Student: The target is a xylose isomerase-like TIM barrel domain-containing protein from a Clostridia bacterium: MSYEDQRKSVIDTLSEASKIVENAGITLILEPLNSLVNIAHKGHKGCFLNSAREGAKIIREINHKSIQLLFDIYHMQIMEGNVLSTIENNIDIISHIEGAGVPGRHELWMGELNYSNIIKRINELGYKEYFGLEYLPTVDSEKSLEMTKELLSC

The starting binder is this nanobody: QVQLQESGGGLVQAGGSLRLSCAAAGRTDDIYIMGWFRQAPGKEREFVGTMNWRNGNTYYADSVKGRFIISRDNAKNTVYLQMNSLKPEDTAVYYCAALDLNVRRGTLSVYWGQGTQVTVSS

Predicted complex (target, then binder):
Amino acid sequence: MSYEDQRKSVIDTLSEASKIVENAGITLILEPLNSLVNIAHKGHKGCFLNSAREGAKIIREINHKSIQLLFDIYHMQIMEGNVLSTIENNIDIISHIEGAGVPGRHELWMGELNYSNIIKRINELGYKEYFGLEYLPTVDSEKSLEMTKELLSC
Amino acid sequence: QVQLQESGGGLVQAGGSLRLSCAAAGRTDDIYIMGWFRQAPGKEREFVGTMNWRNGNTYYADSVKGRFIISRDNAKNTVYLQMNSLKPEDTAVYYCAALDLNVRRGTLSVYWGQGTQVTVSS
């Protein structure tokens, strides 16, 4: 199945599903991954949605409040970079953000990303939704969480 | 594939009651939501009510709250719509819908029945 065929199928299916979920208190979350095919009917080969910028275009084309974006900073730094600009441009459709250090998927202070600055910027944009942590601790788990909690407090 | 078959429509006087049924057949293991929509002549299809198939929670349009009740038969993959205190404005074709979601396979599908006519006379 071509990319354009998969893209059309995802849009058509999500548009139809939005009518069913909109009054049931359910939000469908689209998560770009390196191998994400969670919503596509026929997209079994794991390369369809690996770009938050493309995911945002799809969501805006559908234009329905029950379809939102999960922005995983770990995955999108690897695939696209330009993380703050992408979040800023799409904050209106992002309902979940996840983070971990890059490289290695460790604590937020590990690696190349300035999470103190990223979190501060996200807060300045008025983001009040979910921020999740999915990482592999490098020190004792309680100490790792306490250090992470202090970082998130800025 | 899921096939949906509605039944129970008909003509009823205002203030009366009807019970609609929708039986789901085929590969029904992944049904996540079942529910009811309706379309009156010259109008768009509108939400009536849904049931989350996993936890049984129900949701209704404001226009039918307190009058319509969604229930199910767990053994038969059948959703019901008990319509009480019917009004002429409830006249419509009633459609059953199912949302099929398999997270492990990453598949989402929507199915519709062919509809059953409900006519409420004054």

How does it sit?

Tutor: Mostly against a target helix. Numbering each chain sequentially, the binder's CDR3 residues L99, L108 and V110 cover target T13, E16, A17 and I20. In CDR1, Y32 and I33 meet target I26; in CDR2, Y59 meets target N23 and A24. Framework F37 and F47 lean on the helix, and W112 hydrogen-bonds to target E16. Every structure and binding effect here is computed, not measured.

Student: Will G to F at position 106 and S to Y at 109 strengthen engagement?

Tutor: No, predicted engagement weakens. G106 only grazed target N38, and S109 had no lasting contact. With both aromatics, no reliable placement emerges, leaving the cause unclear.

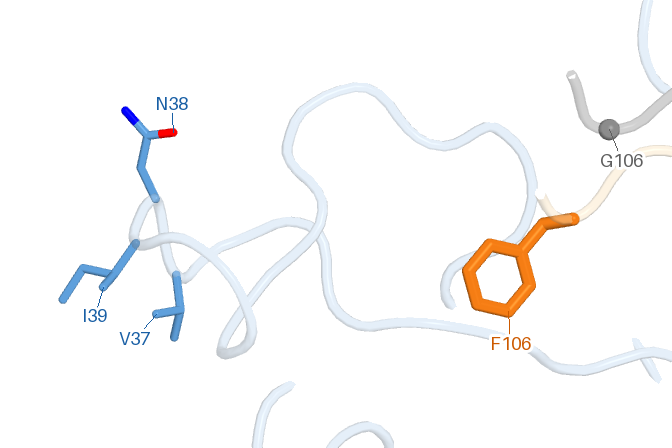
G to F at 106 near target V37, N38 and I39, with old side chains gray, new ones orange and target residues blue. Only one of the repeated predictions is pictured each time, with dashes for its possible hydrogen bonds; the text goes by what most predictions agree on, which may be fewer bonds.

Student: Do Y to F at position 59 and L to F at 108 cost affinity?

Tutor: Yes, predicted affinity falls sharply. Y59 lay against target N23 and A24, L108 against T13 and A17. The binding position becomes uncertain, and either swap could be responsible.

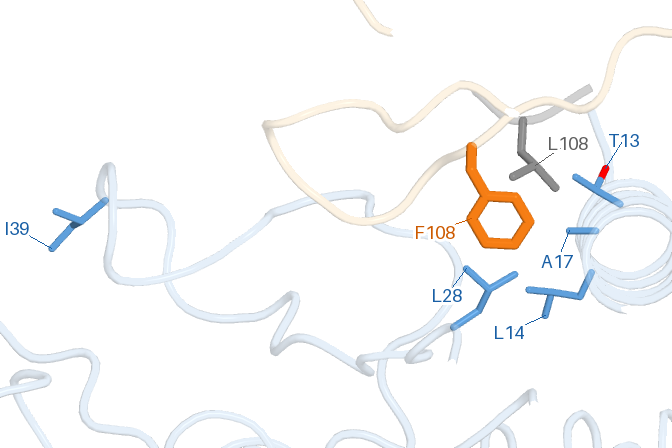
L to F at 108 near target T13, L14 and A17.

Student: Is binding tighter with Y to F at position 32, T to V at 50, V to I at 103 and R to G at 105?

Tutor: Yes, modelled binding tightens, making this the best design so far. F32 still meets target I26, V50 skims A24, and positions 103 and 105 remain uninvolved. Binder W112 gains target I20 while I33 and V110 lose it. These contacts don't explain the gain.

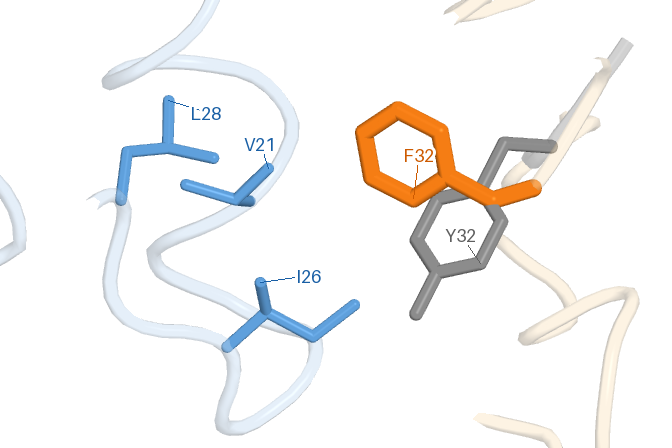
Y to F at 32 near target V21, I26 and L28.

Student: Will V to T at position 50 and W to L at 53 strengthen engagement?

Tutor: No, it is predicted to weaken. Position 53 stays clear of the target. T50 brushes target I20 and N23 as well as A24; its hydroxyl may suit this largely nonpolar patch poorly.

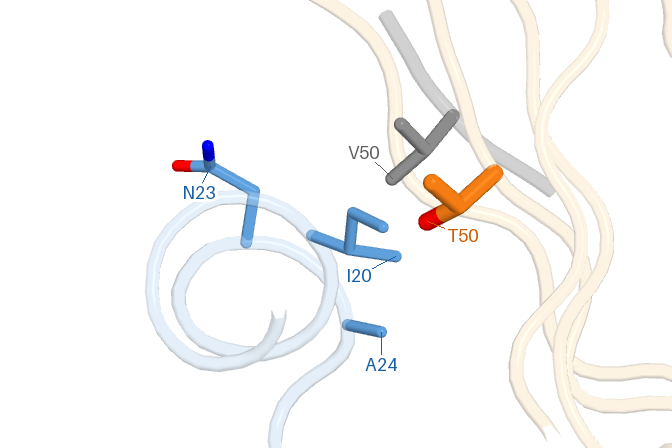
V to T at 50 near target I20, N23 and A24.

Student: Is affinity lost with F to L at position 32, I to L at 33, V to I at 50 and Y to R at 59?

Tutor: Yes, computed affinity drops. L33 and I50 touch more of the target helix, but L32 loses target I26, and R59 gives up tyrosine's packing and its hydrogen bond to the target's A24 backbone. Those losses may outweigh the gains.

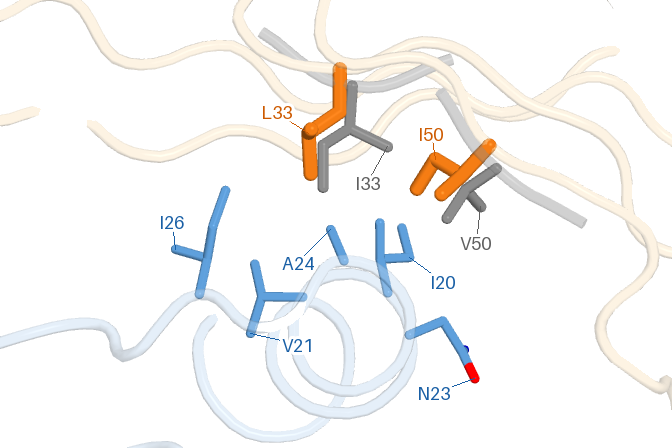
I to L at 33 and V to I at 50 near target I20, V21, N23, A24 and I26.

Student: Do N to R at position 102 and L to V at 108 tighten binding?

Tutor: Yes, predicted binding is tighter, and both stay. The binder shifts. Where N102 made no lasting contact, R102 lies along target I29 and L70 and forms salt bridges with E31, E98 and E134, an acidic cluster that suits its positive charge. V108 trades target A17 for L14, and binder L101 pairs backbones with target I29.

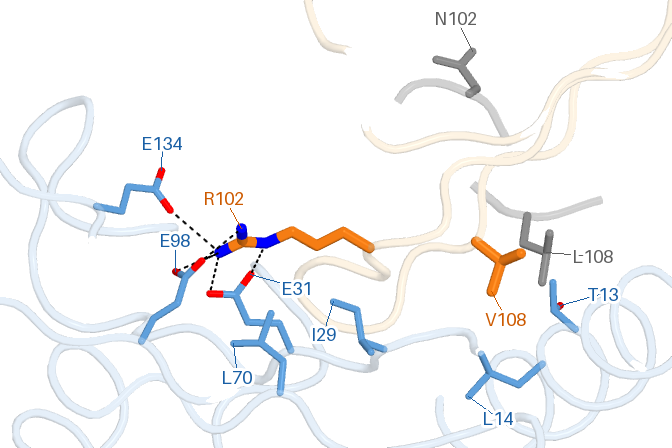
L to V at 108 and N to R at 102 with target T13, L14, E31, E98 and E134.

Student: Will I to L at position 103 and V to Y at 108 strengthen engagement?

Tutor: No, modelled engagement is far weaker. L103 keeps isoleucine's backbone hydrogen bonds to target I29 and E31, but loses side-chain contact with L28 and I29. Y108 leaves target T13 and L14. Compact, branched side chains seem to fit better.

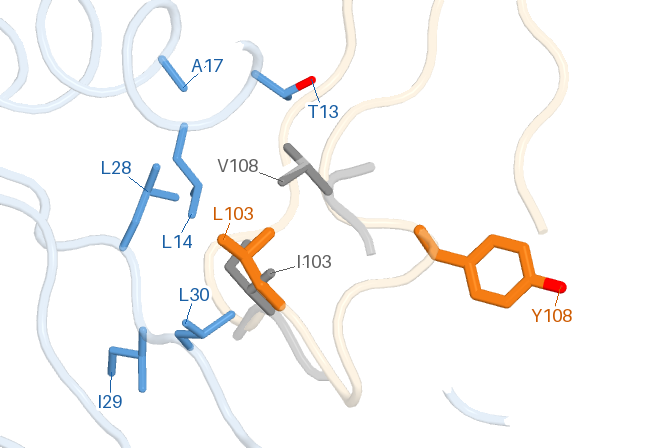
I to L at 103 and V to Y at 108 near target T13, L14, L28 and I29.

Student: Do N to D at position 52 and L to P at 99 cost affinity?

Tutor: No, predicted affinity rises, so both carry forward. D52 newly reaches target I26, and position 99 moves from target L28 to A17 and I20. Binder G105 gains a backbone hydrogen bond to target F48. Proline may steady CDR3.

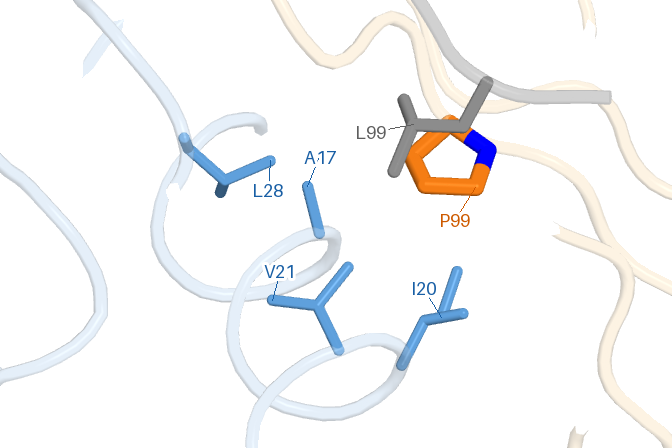
L to P at 99 near target A17, I20, V21 and L28.

Student: Is binding tighter than in the best design so far with P to R at position 99 and G to Y at 106?

Tutor: No, computed binding is much weaker, with no dependable arrangement. Arginine brings charge to where P99 met nonpolar target A17 and I20, and tyrosine might crowd target V10, F48 and L49, which G106 skirted.

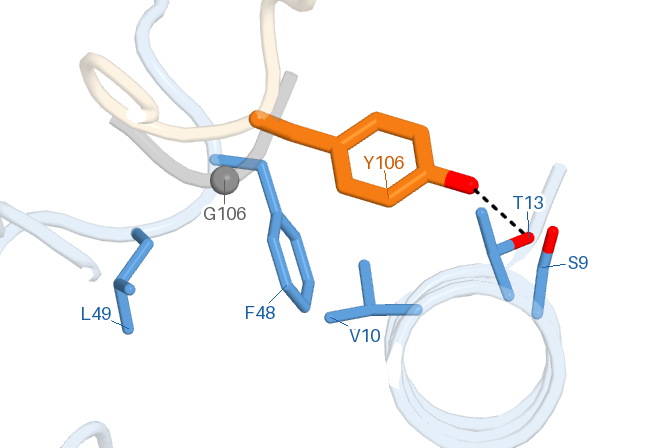
G to Y at 106 near target V10, F48 and L49.

Student: Will I to V at position 33 and D to E at 100 strengthen engagement?

Tutor: Yes, in the prediction, and both are kept. V33 holds target I26 but releases V21, position 100 still only brushes L28, and binder A97 gains target I20. No clear reason emerges.

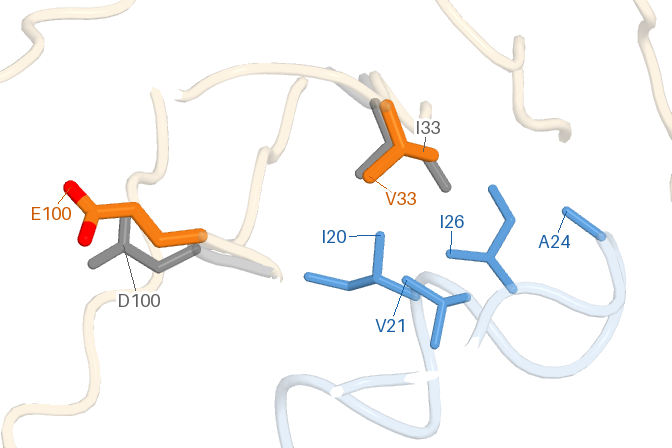
I to V at 33 and D to E at 100, with target I20, V21, A24 and I26.

Student: Do R to S at position 102 and I to V at 103 cost affinity?

Tutor: Yes, the predicted loss is large. Short, neutral S102 forfeits the salt bridges, and binder R104 loses its own to target E134. V103 keeps the backbone pairing and target L30, but misses L14 and L28. Both charge and nonpolar cover probably matter.

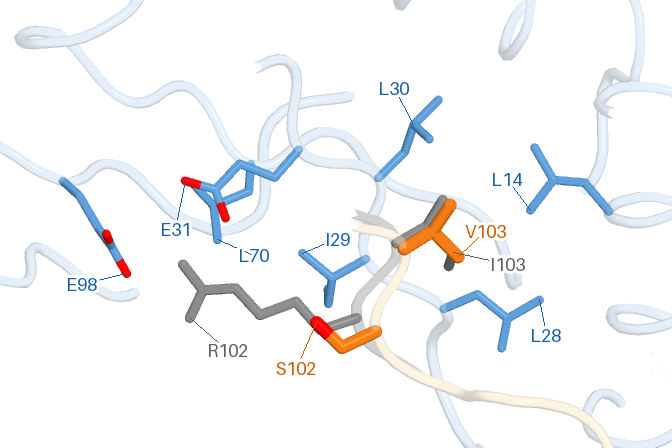
I to V at 103 and R to S at 102 near target L14, L28, L30, E31 and E98.

Student: Is binding tighter with P to I at position 99, I to N at 103, G to M at 105 and V to N at 110?

Tutor: No, modelled binding is far weaker. The binder shifts, with I99 retaining proline's contacts and N110 adding hydrogen bonds to target T13 and E16. But polar N103 abandons the target's leucines and strand, and M105 loses glycine's backbone bonds to target E31, F48 and L49.

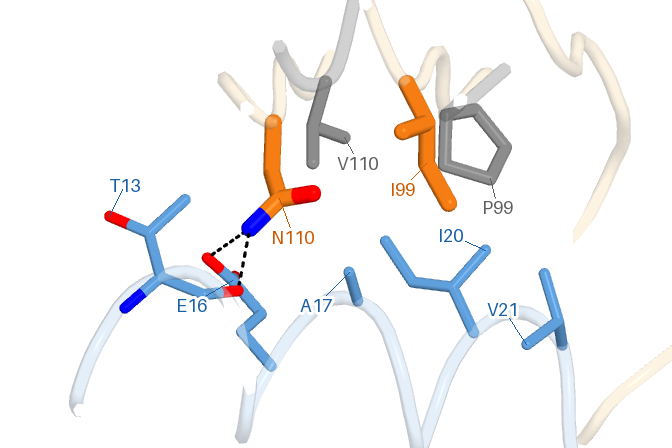
V to N at 110 and P to I at 99 near target T13, E16, A17 and I20.

Student: Will I to F at position 103 and G to K at 105 strengthen engagement?

Tutor: No, predicted engagement falls steeply. F103 preserves isoleucine's contacts, while K105 loses glycine's backbone bonds, and binder R102 and R104 let go of target E134. That suggests position 105 needs glycine's small size or flexibility, though the swaps aren't separated.

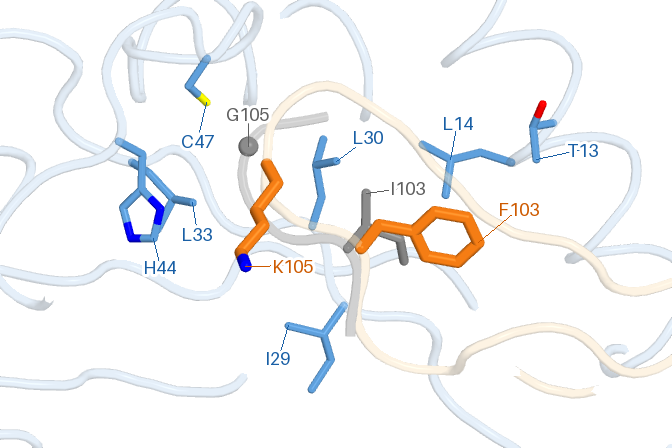
I to F at 103 and G to K at 105 near target L14, L30, L33, H44 and C47.

Student: Do R to N at position 102 and G to L at 105 cost affinity?

Tutor: Yes, computed affinity declines. N102 has none of arginine's salt bridges, and L105 exchanges glycine's backbone bonds for one to target Q6. The binder shifts, and F32 finds target V21 and L28, perhaps cushioning the loss.

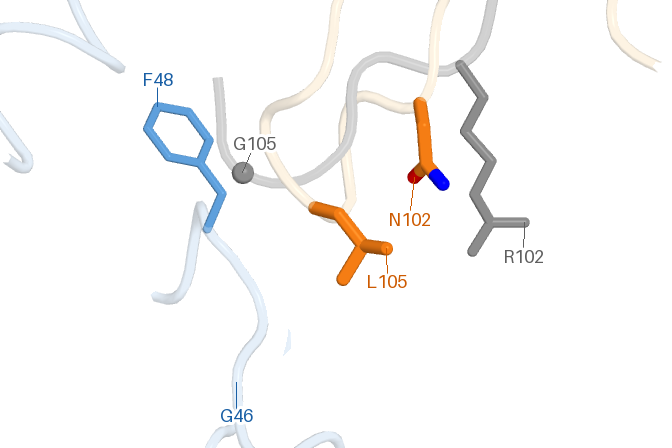
G to L at 105 and R to N at 102, with the old binder laid onto the new pose near target G46 and F48.

Student: Is binding tighter with V to I at position 33, Y to W at 59, G to F at 106 and V to Q at 108?

Tutor: No, it is predicted to be weaker. I33 adds target I20 and V21, W59 keeps N23 and A24, and F106 settles against V10 and F48. Polar Q108, however, loses valine's hold on target V10, T13 and L14, a plausible cause.

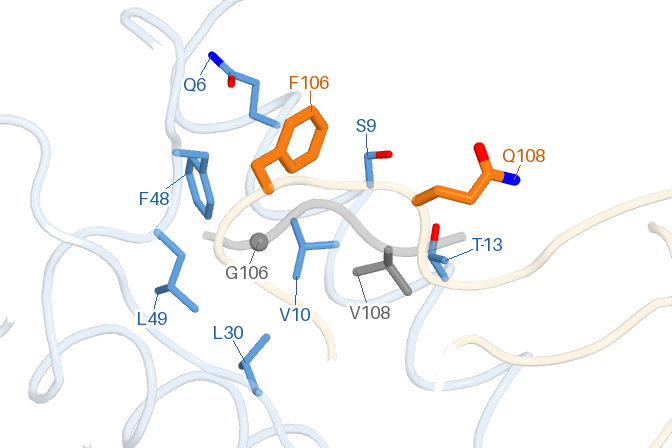
G to F at 106 and V to Q at 108 near target V10, T13 and F48.

Student: Will V to L at position 50, G to W at 105, G to V at 106 and V to K at 108 strengthen engagement?

Tutor: No, modelled engagement is much weaker, and the binder's placement is unresolved. Tryptophan may disrupt G105's backbone bonding, and lysine puts charge at V108's largely nonpolar contact, but no swap can be singled out.

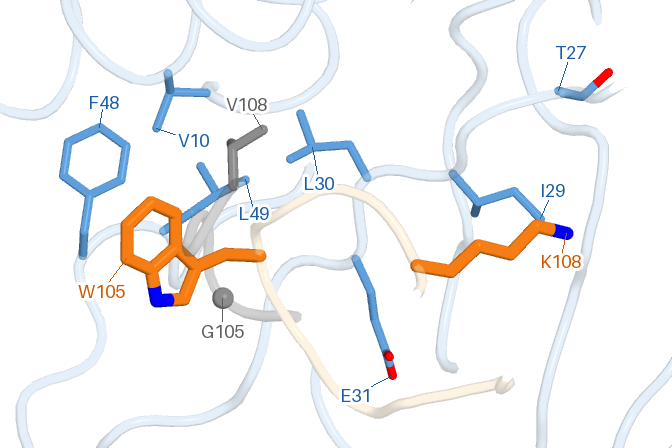
G to W at 105 and V to K at 108 near target V10, E31, F48 and L49.

Student: Do W to L at position 53, N to D at 57 and S to K at 109 cost affinity?

Tutor: No, predicted affinity improves, and all three stay. None has lasting target contact before or after. Binder P99 gains target L28, so any benefit seems indirect.

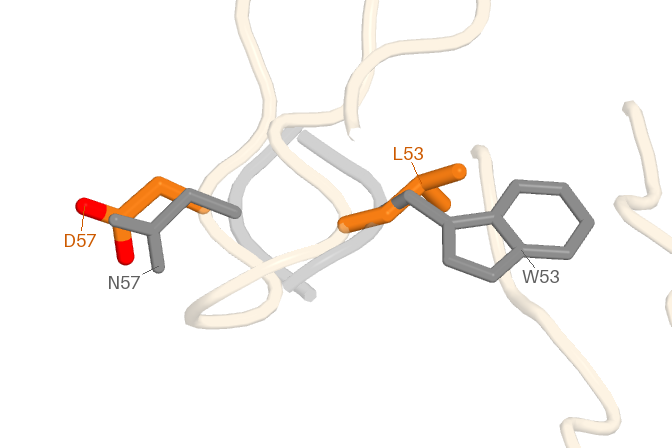
W to L at 53 and N to D at 57, with no target residue close enough to draw.

Student: Which design is best overall?

Tutor: That one, predicted to bind far better than the start, with a confidently modelled interface: QVQLQESGGGLVQAGGSLRLSCAAAGRTDDIFVMGWFRQAPGKEREFVGVMDLRNGDTYYADSVKGRFIISRDNAKNTVYLQMNSLKPEDTAVYYCAAPELRIRGGTVKVYWGQGTQVTVSS

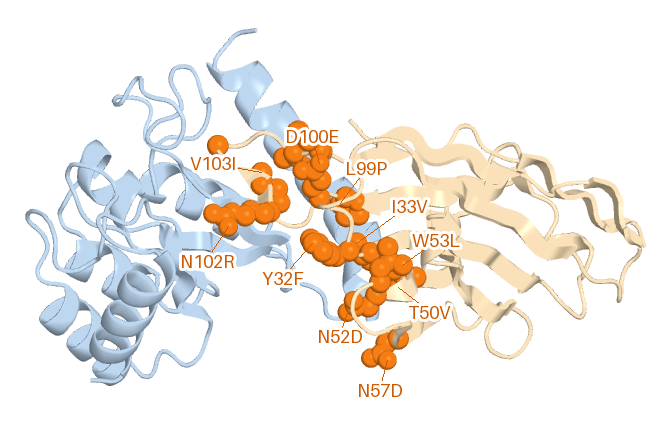
The final complex, target pale blue and binder pale orange, with side chains that differ from the start as orange spheres.

Student: What does this target want from a binder?

Tutor: The predictions favor a CDR3 that pairs its backbone with the target's I29 to E31 strand. They favor arginines at 102 and 104 for the acidic cluster, isoleucine at 103 for target L14, L28 and L30, glycine at 105 for backbone bonding, and valine at 108 for target V10, T13 and L14. Around that, binder P99, V33, F37, V50 and Y59 give largely nonpolar cover from target A17 to I26, and W112 hydrogen-bonds to target E16.

They disfavor short, neutral residues at 102, replacing G105, enlarging G106, and polar or aromatic residues at 103 or 108. Those swaps all came in combinations, so individual blame remains an inference.